# Substitutions in a minibinder against a MarR family regulator

The target was a DNA-binding MarR family transcriptional regulator from Bacteroidota.

Target sequence: MNKTEQKFYEVFTDLQCFILANMNRGDINGVTATHYNMIEYIYRHDHCIVKQIAQAFNISPPAVSKQLKFLIAHDLVEQQQSATDRRIFNLSVTEKGRFIIDNSENFREAVAKEAAKSLTEEDLNKLTELLNKVLMACSTPTC

Starting binder sequence: SKKEKKKALVILLIIVDLFGSFQEEFMKERVDELRKQGEHEKADQLQIDLQLYKLKLGIKMYEIFMEIKELDN

This is the structural model for those sequences.
């Protein structure tokens, strides 16, 4: 392997290790699939209350409250005391929770918008050209 | 520099999105295969794992987006 190939190999390997380490860090400890379903429910039923969630998920209100504590602590859901009954808390997704649900099918549009905003036109064009070269070189008519 | 770090984070977004999308599609295809084979219990479990993966990916993507936003301040 020549020096140019070796440098690319080392950078590419280091990038892979960085991405893997970055994906295993952050605010994901203790997250469960039940949390995703509950965020999605609250997203569709803005201003819902614990009783409605308990009925929808067929679990006790204390079990819902336990899950909500996690979601609120991680800034995925917020609660607001009802103006008409101070014992009632209305639930809504936060900006973070909304981001996750709005992009749940894919993040491509959000990523493309950020790339267009954050990269120069020259850099974005160069990146687009390199990606297109991959498509043209790797695409086969038999696919 | 802040400008160079911002470019790096945008490239990271692109890579994580591509990697995440490929993994998600692989899991969806596997769920569909299990359903066709009549392995509904295994398909249900993998569907749960898929939802967890989507949530983890979403949290990671949001963290990167917010780091970029912090560099604009």
């Amino acid at each position: 392997m020549n020096k140019t190939e070796q440098k690319f190999y080392e950078v590419f390997t280091d990038l892979q290790c960085f991405i893997l380490a970055n994906m295993n860090r952050g605010d994901i400890n203790g997250v469960t699939a039940t949390h995703y379903n509950m965020i999605e429910y609250i997203y569709r039923h803005d201003h819902c209350i614990v009783k409605q969630i308990a009925q929808a998920f067929n679990i006790s209100p204390p079990a819902v409250s336990k899950q909500l504590k996690f979601l609120i602590a991680h800034d995925l859901v917020e609660q607001q005391q009802s103006a008409t009954d101070r014992r009632i808390f209305n639930l809504s997704v936060t900006e973070k929770g909304r981001f996750i649900i709005d992009n749940s099918e894919n993040f491509r549009e959000a990523v493309a918008k950020e790339a267009a905003k954050s990269l120069t036109e020259e850099d974005l064009n160069k990146l687009t050209e390199l990606l297109n070269k991959v498509l043209m070189a790797c695409s086969t008519p038999t696919c | 520099s802040k400008k160079e770090k911002k470019k790096a984070l945008v490239i990271l977004l692109i890579i994580v999105d591509l990697f995440g999308s490929f993994q998600e599609e692989f899991m969806k295809e596997r769920v569909d295969e299990l359903r066709k084979q009549g392995e509904h219990e295994k398909a249900d479990q993998l569907q749960i794992d898929l939802q967890l993966y989507k949530l983890k990916l979403g949290i990671k993507m949001y963290e990167i987006f917010m780091e970029i936003k912090e560099l604009d301040n």

All structures and binding outcomes described here were predicted by computation, not measured.

## Step 1: G58F

The first substitution put a phenylalanine at Gly58, in the binder's second helix. The starting design, which served as the running best, could not be placed reliably on the target, so its contacts were unknown. G58F made the predicted interaction weaker and was dropped. The variant could not be placed either, leaving no contacts to explain the loss.

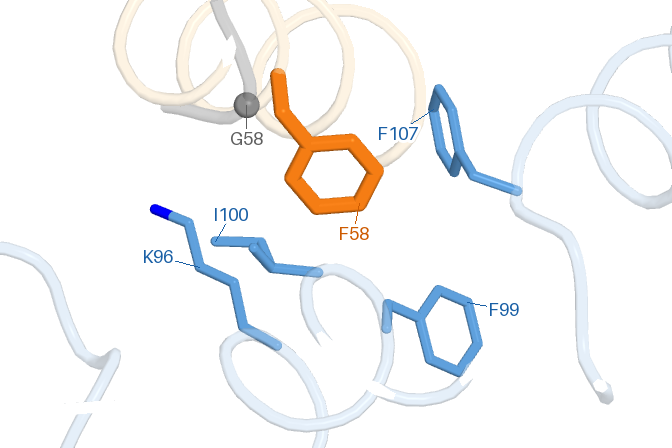
G58F, with the old side chain in gray, the new one in orange, and target Lys96, Phe99, Ile100 and Phe107 in blue. Here and below, any dashes link polar atoms that lie close in one sampled model; the description keeps to bonds found in a majority of the models.

## Step 2: L13E/Q51F

Binder Leu13 in the first helix became a charged glutamate, and Gln51 in the second became an aromatic phenylalanine. Neither had known partners. Relative to the running best, the pair weakened the modelled association and was discarded. The binding mode remained uncertain, and either substitution could have been responsible.

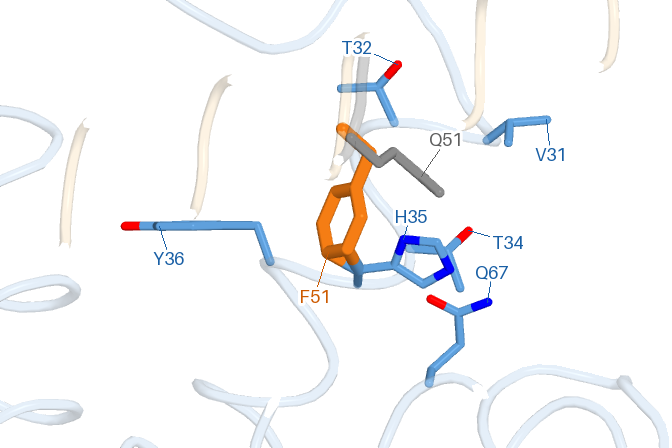
Q51F, with the old binder overlaid on the new pose, near target Val31, Thr32, His35 and Tyr36.

## Step 3: L13W/G58V

Two binder residues with undefined contacts were enlarged, Leu13 to tryptophan and Gly58 to valine. The variant's predicted affinity came out behind the running best, and neither change was kept. The added bulk may have been hard to accommodate, but there was no dependable geometry to show where.

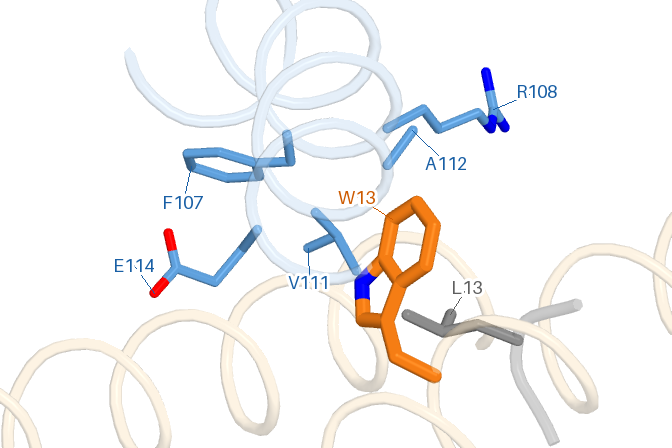
L13W beside target Phe107, Arg108, Val111 and Glu114.

## Step 4: V10R

Val10 in the binder's first helix, its partners unknown, became a long, positively charged arginine. V10R made the computed interaction weaker than that of the running best, so valine stayed. The complex was too uncertain to suggest why.

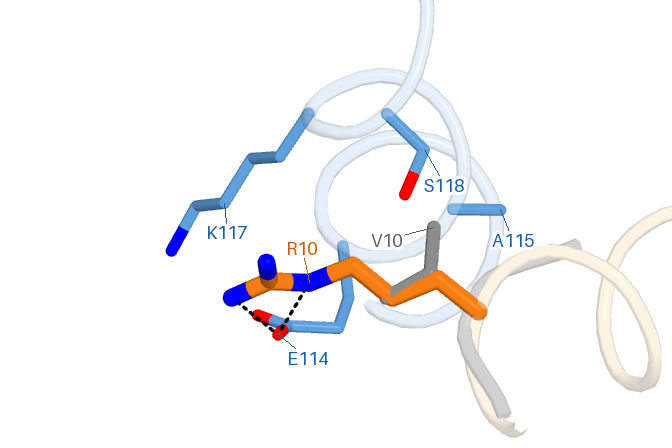
V10R, with the old binder overlaid on the new pose, near target Glu114, Ala115, Lys117 and Ser118.

## Step 5: K6H/D17E

On the same helix, binder Lys6 became histidine and Asp17 became glutamate, again with no earlier contacts to go on. Together they weakened the predicted association relative to the running best and were set aside. The pair removed most of a positive charge and lengthened an acid, but this step could not separate those effects.

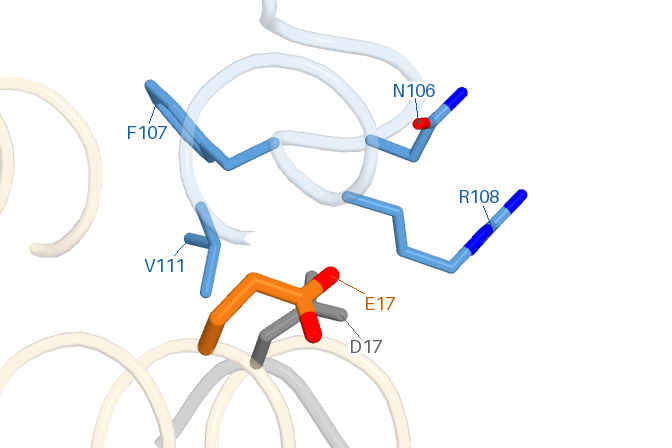
D17E beside target Asn106, Phe107, Arg108 and Val111.

## Step 6: F65D

Aspartate replaced Phe65, a second-helix binder residue whose surroundings were unresolved. In modelled affinity, the F65D variant fell behind the running best, and the ring was retained. Trading a large nonpolar surface for a charge could have cost hydrophobic packing, although the variant gave no trustworthy structure to check this against.

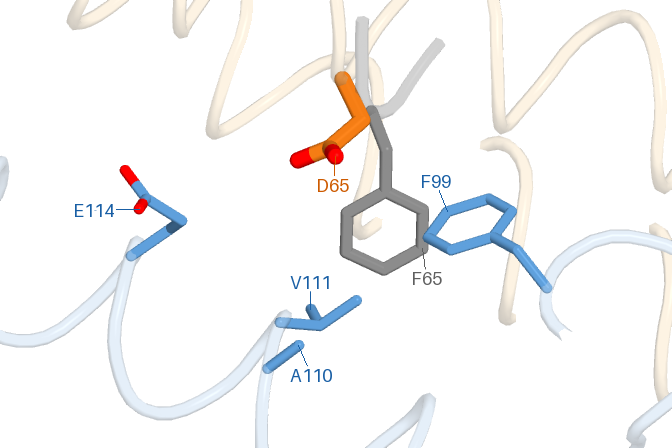
F65D beside target Phe99, Ala110, Val111 and Glu114.

## Step 7: G58V

Binder Gly58, still without assigned neighbours, became valine with no accompanying change. G58V made the predicted interaction weaker than the running best's and was rejected. Valine could therefore have accounted for the loss in step 3, leaving the effect of L13W open. Despite the uncertain placement, losses with both valine and phenylalanine suggested little room at position 58.

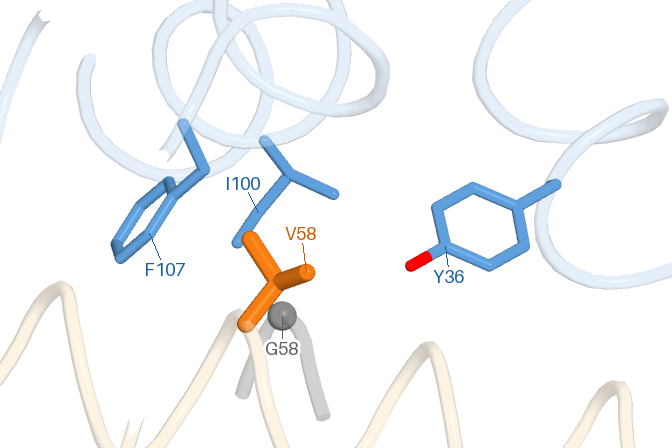
G58V beside target Tyr36, Ile100 and Phe107.

## Step 8: K69R

Near the binder's C terminus, Lys69, with no established partner, became arginine. Relative to the running best, K69R did not appreciably alter the computed association and was not adopted. No clear binding mode emerged, but a neutral result was plausible for an exchange of two long, positive side chains.

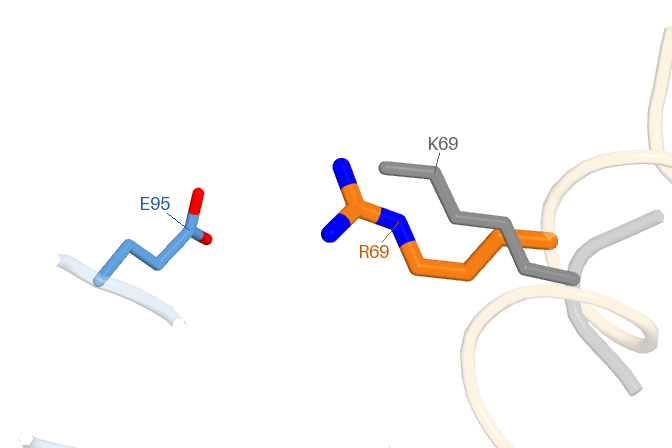
K69R beside target Glu95.

## Step 9: I48G/L52F

Binder Ile48 became glycine and Leu52, one turn along, became phenylalanine. Their original contacts were undetermined. The variant's expected affinity came out behind the running best, and both changes were dropped. Glycine may have destabilized the helix, or the ring may have fitted poorly; the ill-defined complex could not distinguish the two.

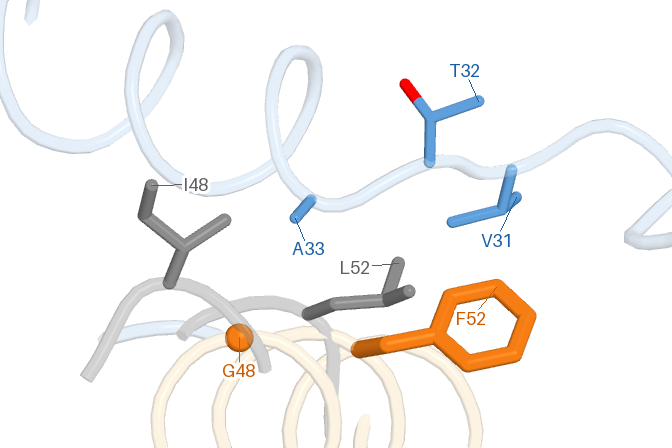
I48G/L52F beside target Val31, Thr32 and Ala33.

## Step 10: D17E

Binder Asp17, whose partners were unknown, was lengthened to glutamate on its own. D17E made the predicted interaction neither stronger nor weaker than the running best's, so aspartate stayed. This variant could be placed, with Glu17 lying against target Phe107, Arg108 and Val111. Its neutrality suggested that the loss in step 5 came from K6H or from the combination.

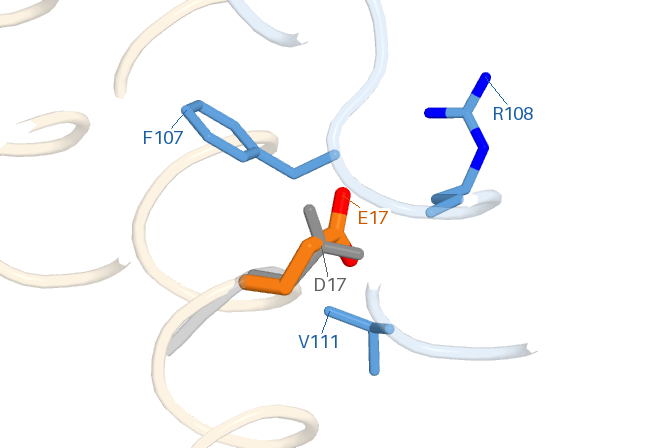
D17E beside target Phe107, Arg108 and Val111.

## Step 11: L12F

Leu12 in the binder's first helix, also without defined contacts, became phenylalanine. L12F left the modelled association about level with the running best and was not carried forward. The new ring rested against target Phe18, so one hydrophobic side chain probably served about as well as the other.

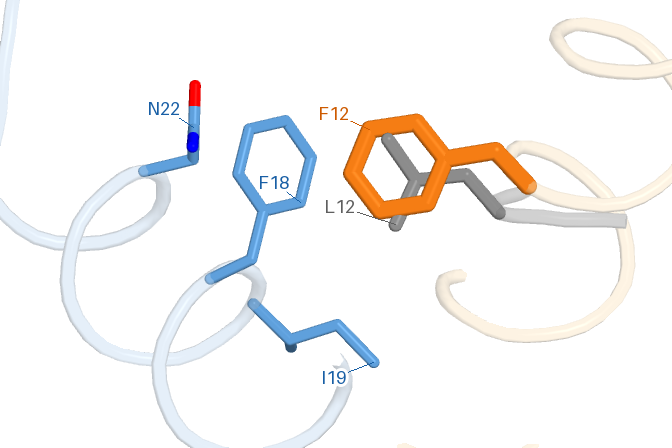
L12F beside target Phe18, Ile19 and Asn22.

## Step 12: I64V

Binder Ile64, with no known role at the interface, was shortened by one carbon to valine. The variant's predicted affinity came out even with the running best, which remained the starting design. Val64 made no persistent contact with the target, which may be why the trim mattered so little.

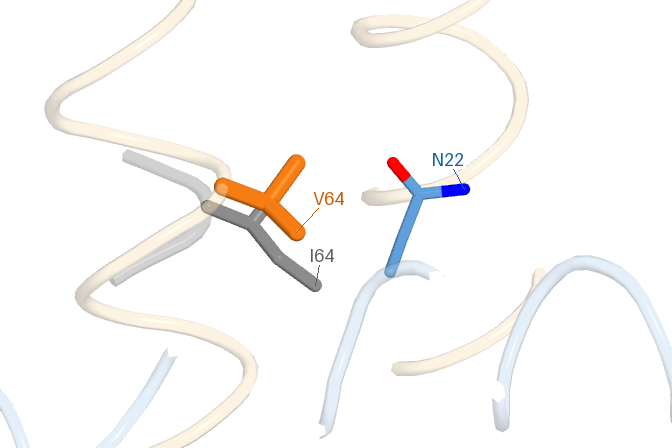
I64V beside target Asn22.

## Step 13: Q51N/K60F

In the binder's second helix, Gln51 was shortened to asparagine and Lys60 became phenylalanine. Neither old residue had assignable contacts. Q51N/K60F made the predicted interaction far stronger, and the variant became the running best.

Binder Asn51 sat against target Ala33 and Tyr36 and hydrogen-bonded to Asn37, while binder Phe60 met target Ile19, Asn22 and Met23. The shorter amide probably had a suitable reach for its partner, and a ring would suit that largely nonpolar patch better than a charged lysine. Since the substitutions came together, neither could be credited alone.

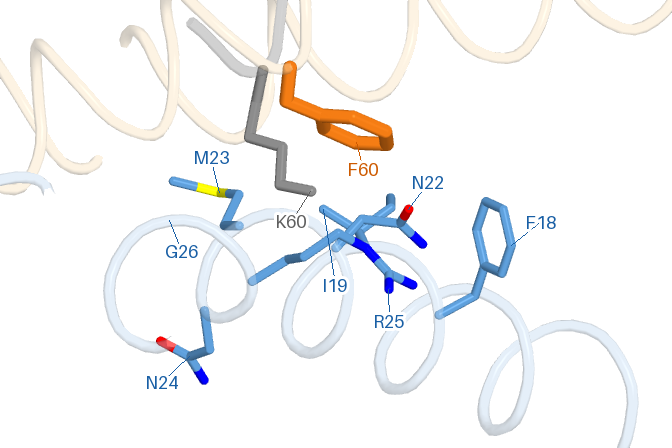
K60F beside target Phe18, Ile19, Asn22, Met23 and Arg25.

## Step 14: I48D

Binder Ile48, which lay against target Ala33, became aspartate. Relative to the running best, I48D strengthened the computed association and was carried forward. Asp48 still touched Ala33, and binder Lys56 lost its contact with target Met23, so the contacts did not explain the gain. Possibly a polar side chain simply suited a position that the target only partly covered.

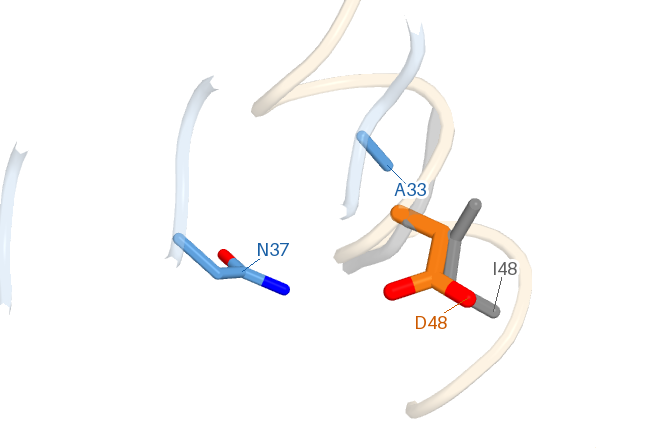
I48D beside target Ala33 and Asn37.

## Step 15: E24I

Glu24 in the binder's first helix, which only grazed target Asn103, became isoleucine. The variant's predicted affinity came out ahead, making it the new running best.

Ile24 itself just brushed target Ser104 and Glu105, but contacts shifted along the helix. Binder Val10 exchanged target Glu114 and Ser118 for Leu119, which binder Ile11 released. Binder Leu13 reached target Glu114, and binder Asp17 gained a hydrogen bond to the backbone of target Phe107. Removing a negative charge near target Glu105 may have eased repulsion and let the helix settle differently.

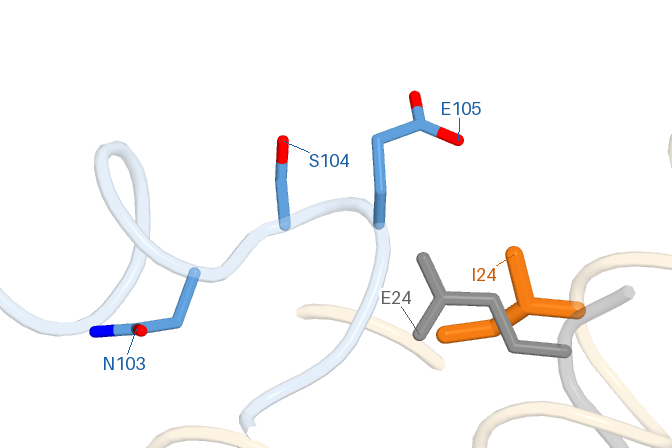
E24I beside target Asn103, Ser104 and Glu105.

## Step 16: F60Y/Y62K

Binder Phe60, against target Asn22 and Met23, became tyrosine, while binder Tyr62, against target Lys96 and Phe99, became lysine. Relative to the running best, the pair greatly weakened the modelled association and was discarded.

Both positions kept their partners, and Tyr60 added target Ile19. Among other shifts, binder Asp17 traded its backbone hydrogen bond for a salt bridge with target Arg108. Burying a hydroxyl at position 60 may have been costly, as may replacing a ring with a positive charge beside target Lys96. Neither effect was isolated.

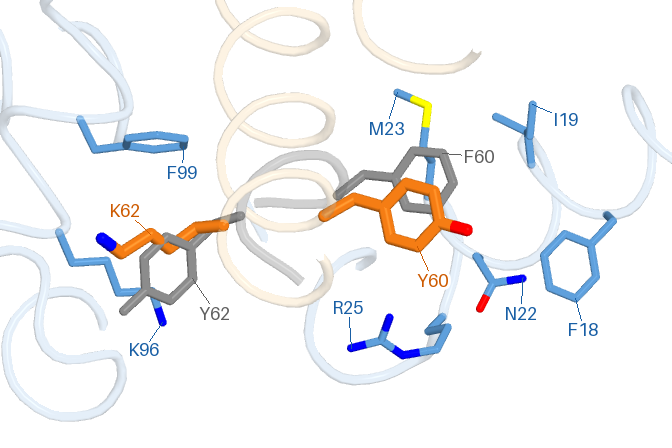
F60Y/Y62K beside target Ile19, Asn22, Met23, Lys96 and Phe99.

## Step 17: K54V

Valine replaced binder Lys54, which ran along target Tyr36 and Ser104 and formed a salt bridge with Glu105. K54V made the predicted interaction far weaker than the running best's, so lysine stayed.

Val54 still touched Tyr36 and Ser104, but the salt bridge was gone, as was the hydrogen bond from binder Asp17. Lysine probably did two jobs here, packing with its aliphatic stem and pairing with its charged tip, and valine could do only the first.

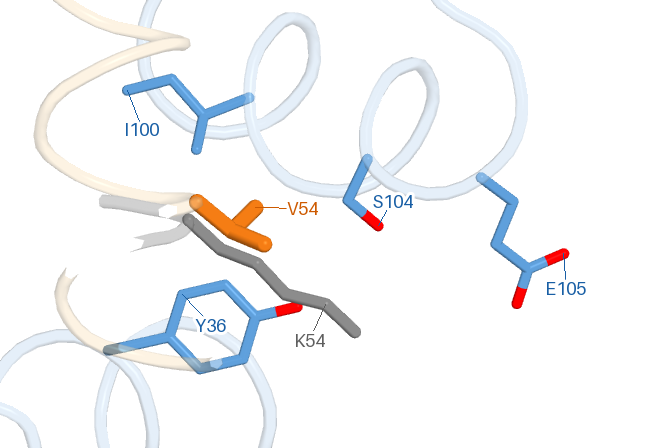
K54V beside target Tyr36, Ile100, Ser104 and Glu105.

## Step 18: G58F

Phenylalanine again replaced binder Gly58, which in the running best made glancing contact with target Phe99, Ile100 and Phe107. The variant's computed affinity came out far behind, and glycine was kept.

Phe58 pressed against target Phe99, Ile100 and Asn103. On the binder's other helix, Val10 and Leu13 changed partners and Asp17 lost its hydrogen bond. The ring likely acted as a wedge where glycine allowed a close approach, a reading consistent with the earlier losses for both phenylalanine and valine.

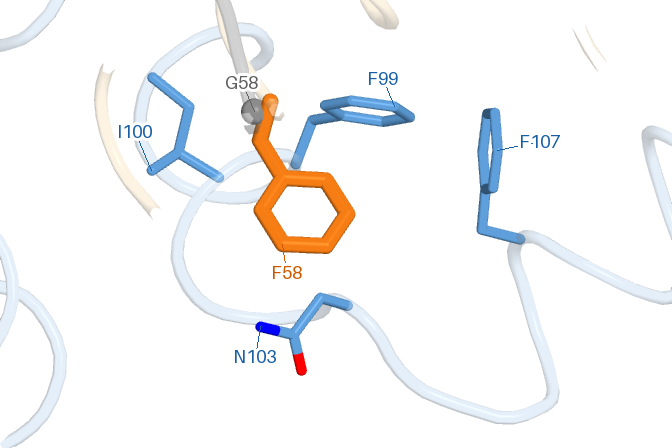
G58F beside target Phe99, Ile100, Asn103 and Phe107.

## Step 19: R30K/M61K

Lysines replaced binder Arg30, which had no lasting contact with the target, and binder Met61, which lay against target Phe99 and Phe107. Relative to the running best, R30K/M61K made the predicted interaction far weaker and was dropped.

Lys30 likewise found no partner. Lys61 kept Phe107 but lost Phe99, and the first helix's contacts shifted as in step 18. A charge in that aromatic site seemed the likelier cause, although M61K was not tested alone.

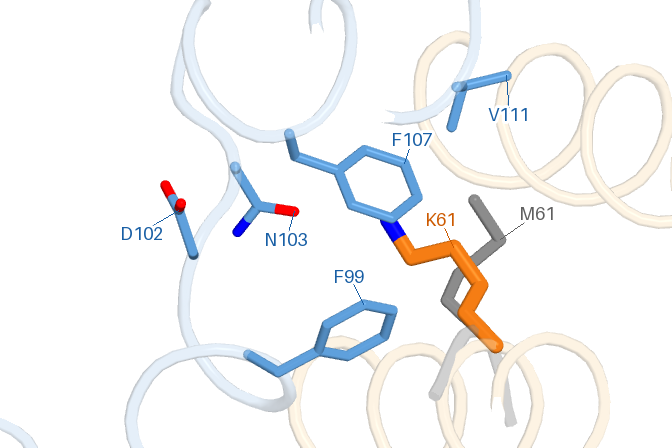
M61K beside target Phe99, Asp102, Asn103, Phe107 and Val111.

## The design with E24I/I48D/Q51N/K60F

The best design overall was the variant from step 15. Its predicted binding was far stronger than that of the start, and its interface was modelled with confidence.

Final binder sequence: SKKEKKKALVILLIIVDLFGSFQIEFMKERVDELRKQGEHEKADQLQDDLNLYKLKLGIFMYEIFMEIKELDN

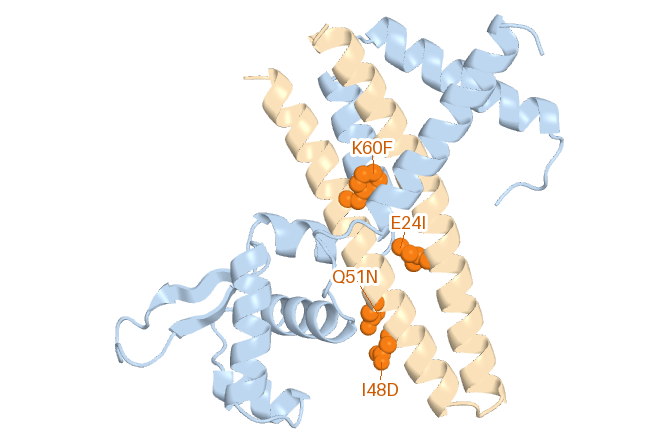
The whole final complex, with the target in pale blue, the binder in pale orange and the side chains of E24I/I48D/Q51N/K60F as orange spheres.

## What this target wants from a binder

The predictions favored a hydrophobic core carried largely by the binder's second helix. Its Met61, Tyr62 and Phe65 gathered around target Phe99, its Phe60 covered target Asn22 and Met23, and its Leu52 and Leu55 lay against the stretch from target Val31 to Tyr36. Within this core, glycine was preferred at binder position 58, apparently for lack of space. From the first helix, Val10, Leu12 and Leu13 added nonpolar contacts with target Leu119, Phe18 and Val111, respectively.

Around the core, the predictions favored matched polar groups: a short amide at binder position 51 for target Asn37, a gain seen only together with Phe60, and a long positive side chain at 54 for target Glu105. Binder Asp17 hydrogen-bonded to the target backbone at Phe107, though glutamate did about as well in the starting design. Binder Lys7, Lys28, Glu63 and Asp72 formed salt bridges with target Asp123, Glu105, Arg25 and Lys117, respectively, but their importance was untested. At the binder's margins, aspartate was preferred to isoleucine at 48, and isoleucine to glutamate at 24.

The clearest things to avoid were bulk at binder position 58, loss of the lysine at 54 and an acid in place of Phe65. Arginine at 10 was also disfavored, as were charges at 13, 61 and 62, though those three were tried only alongside other substitutions.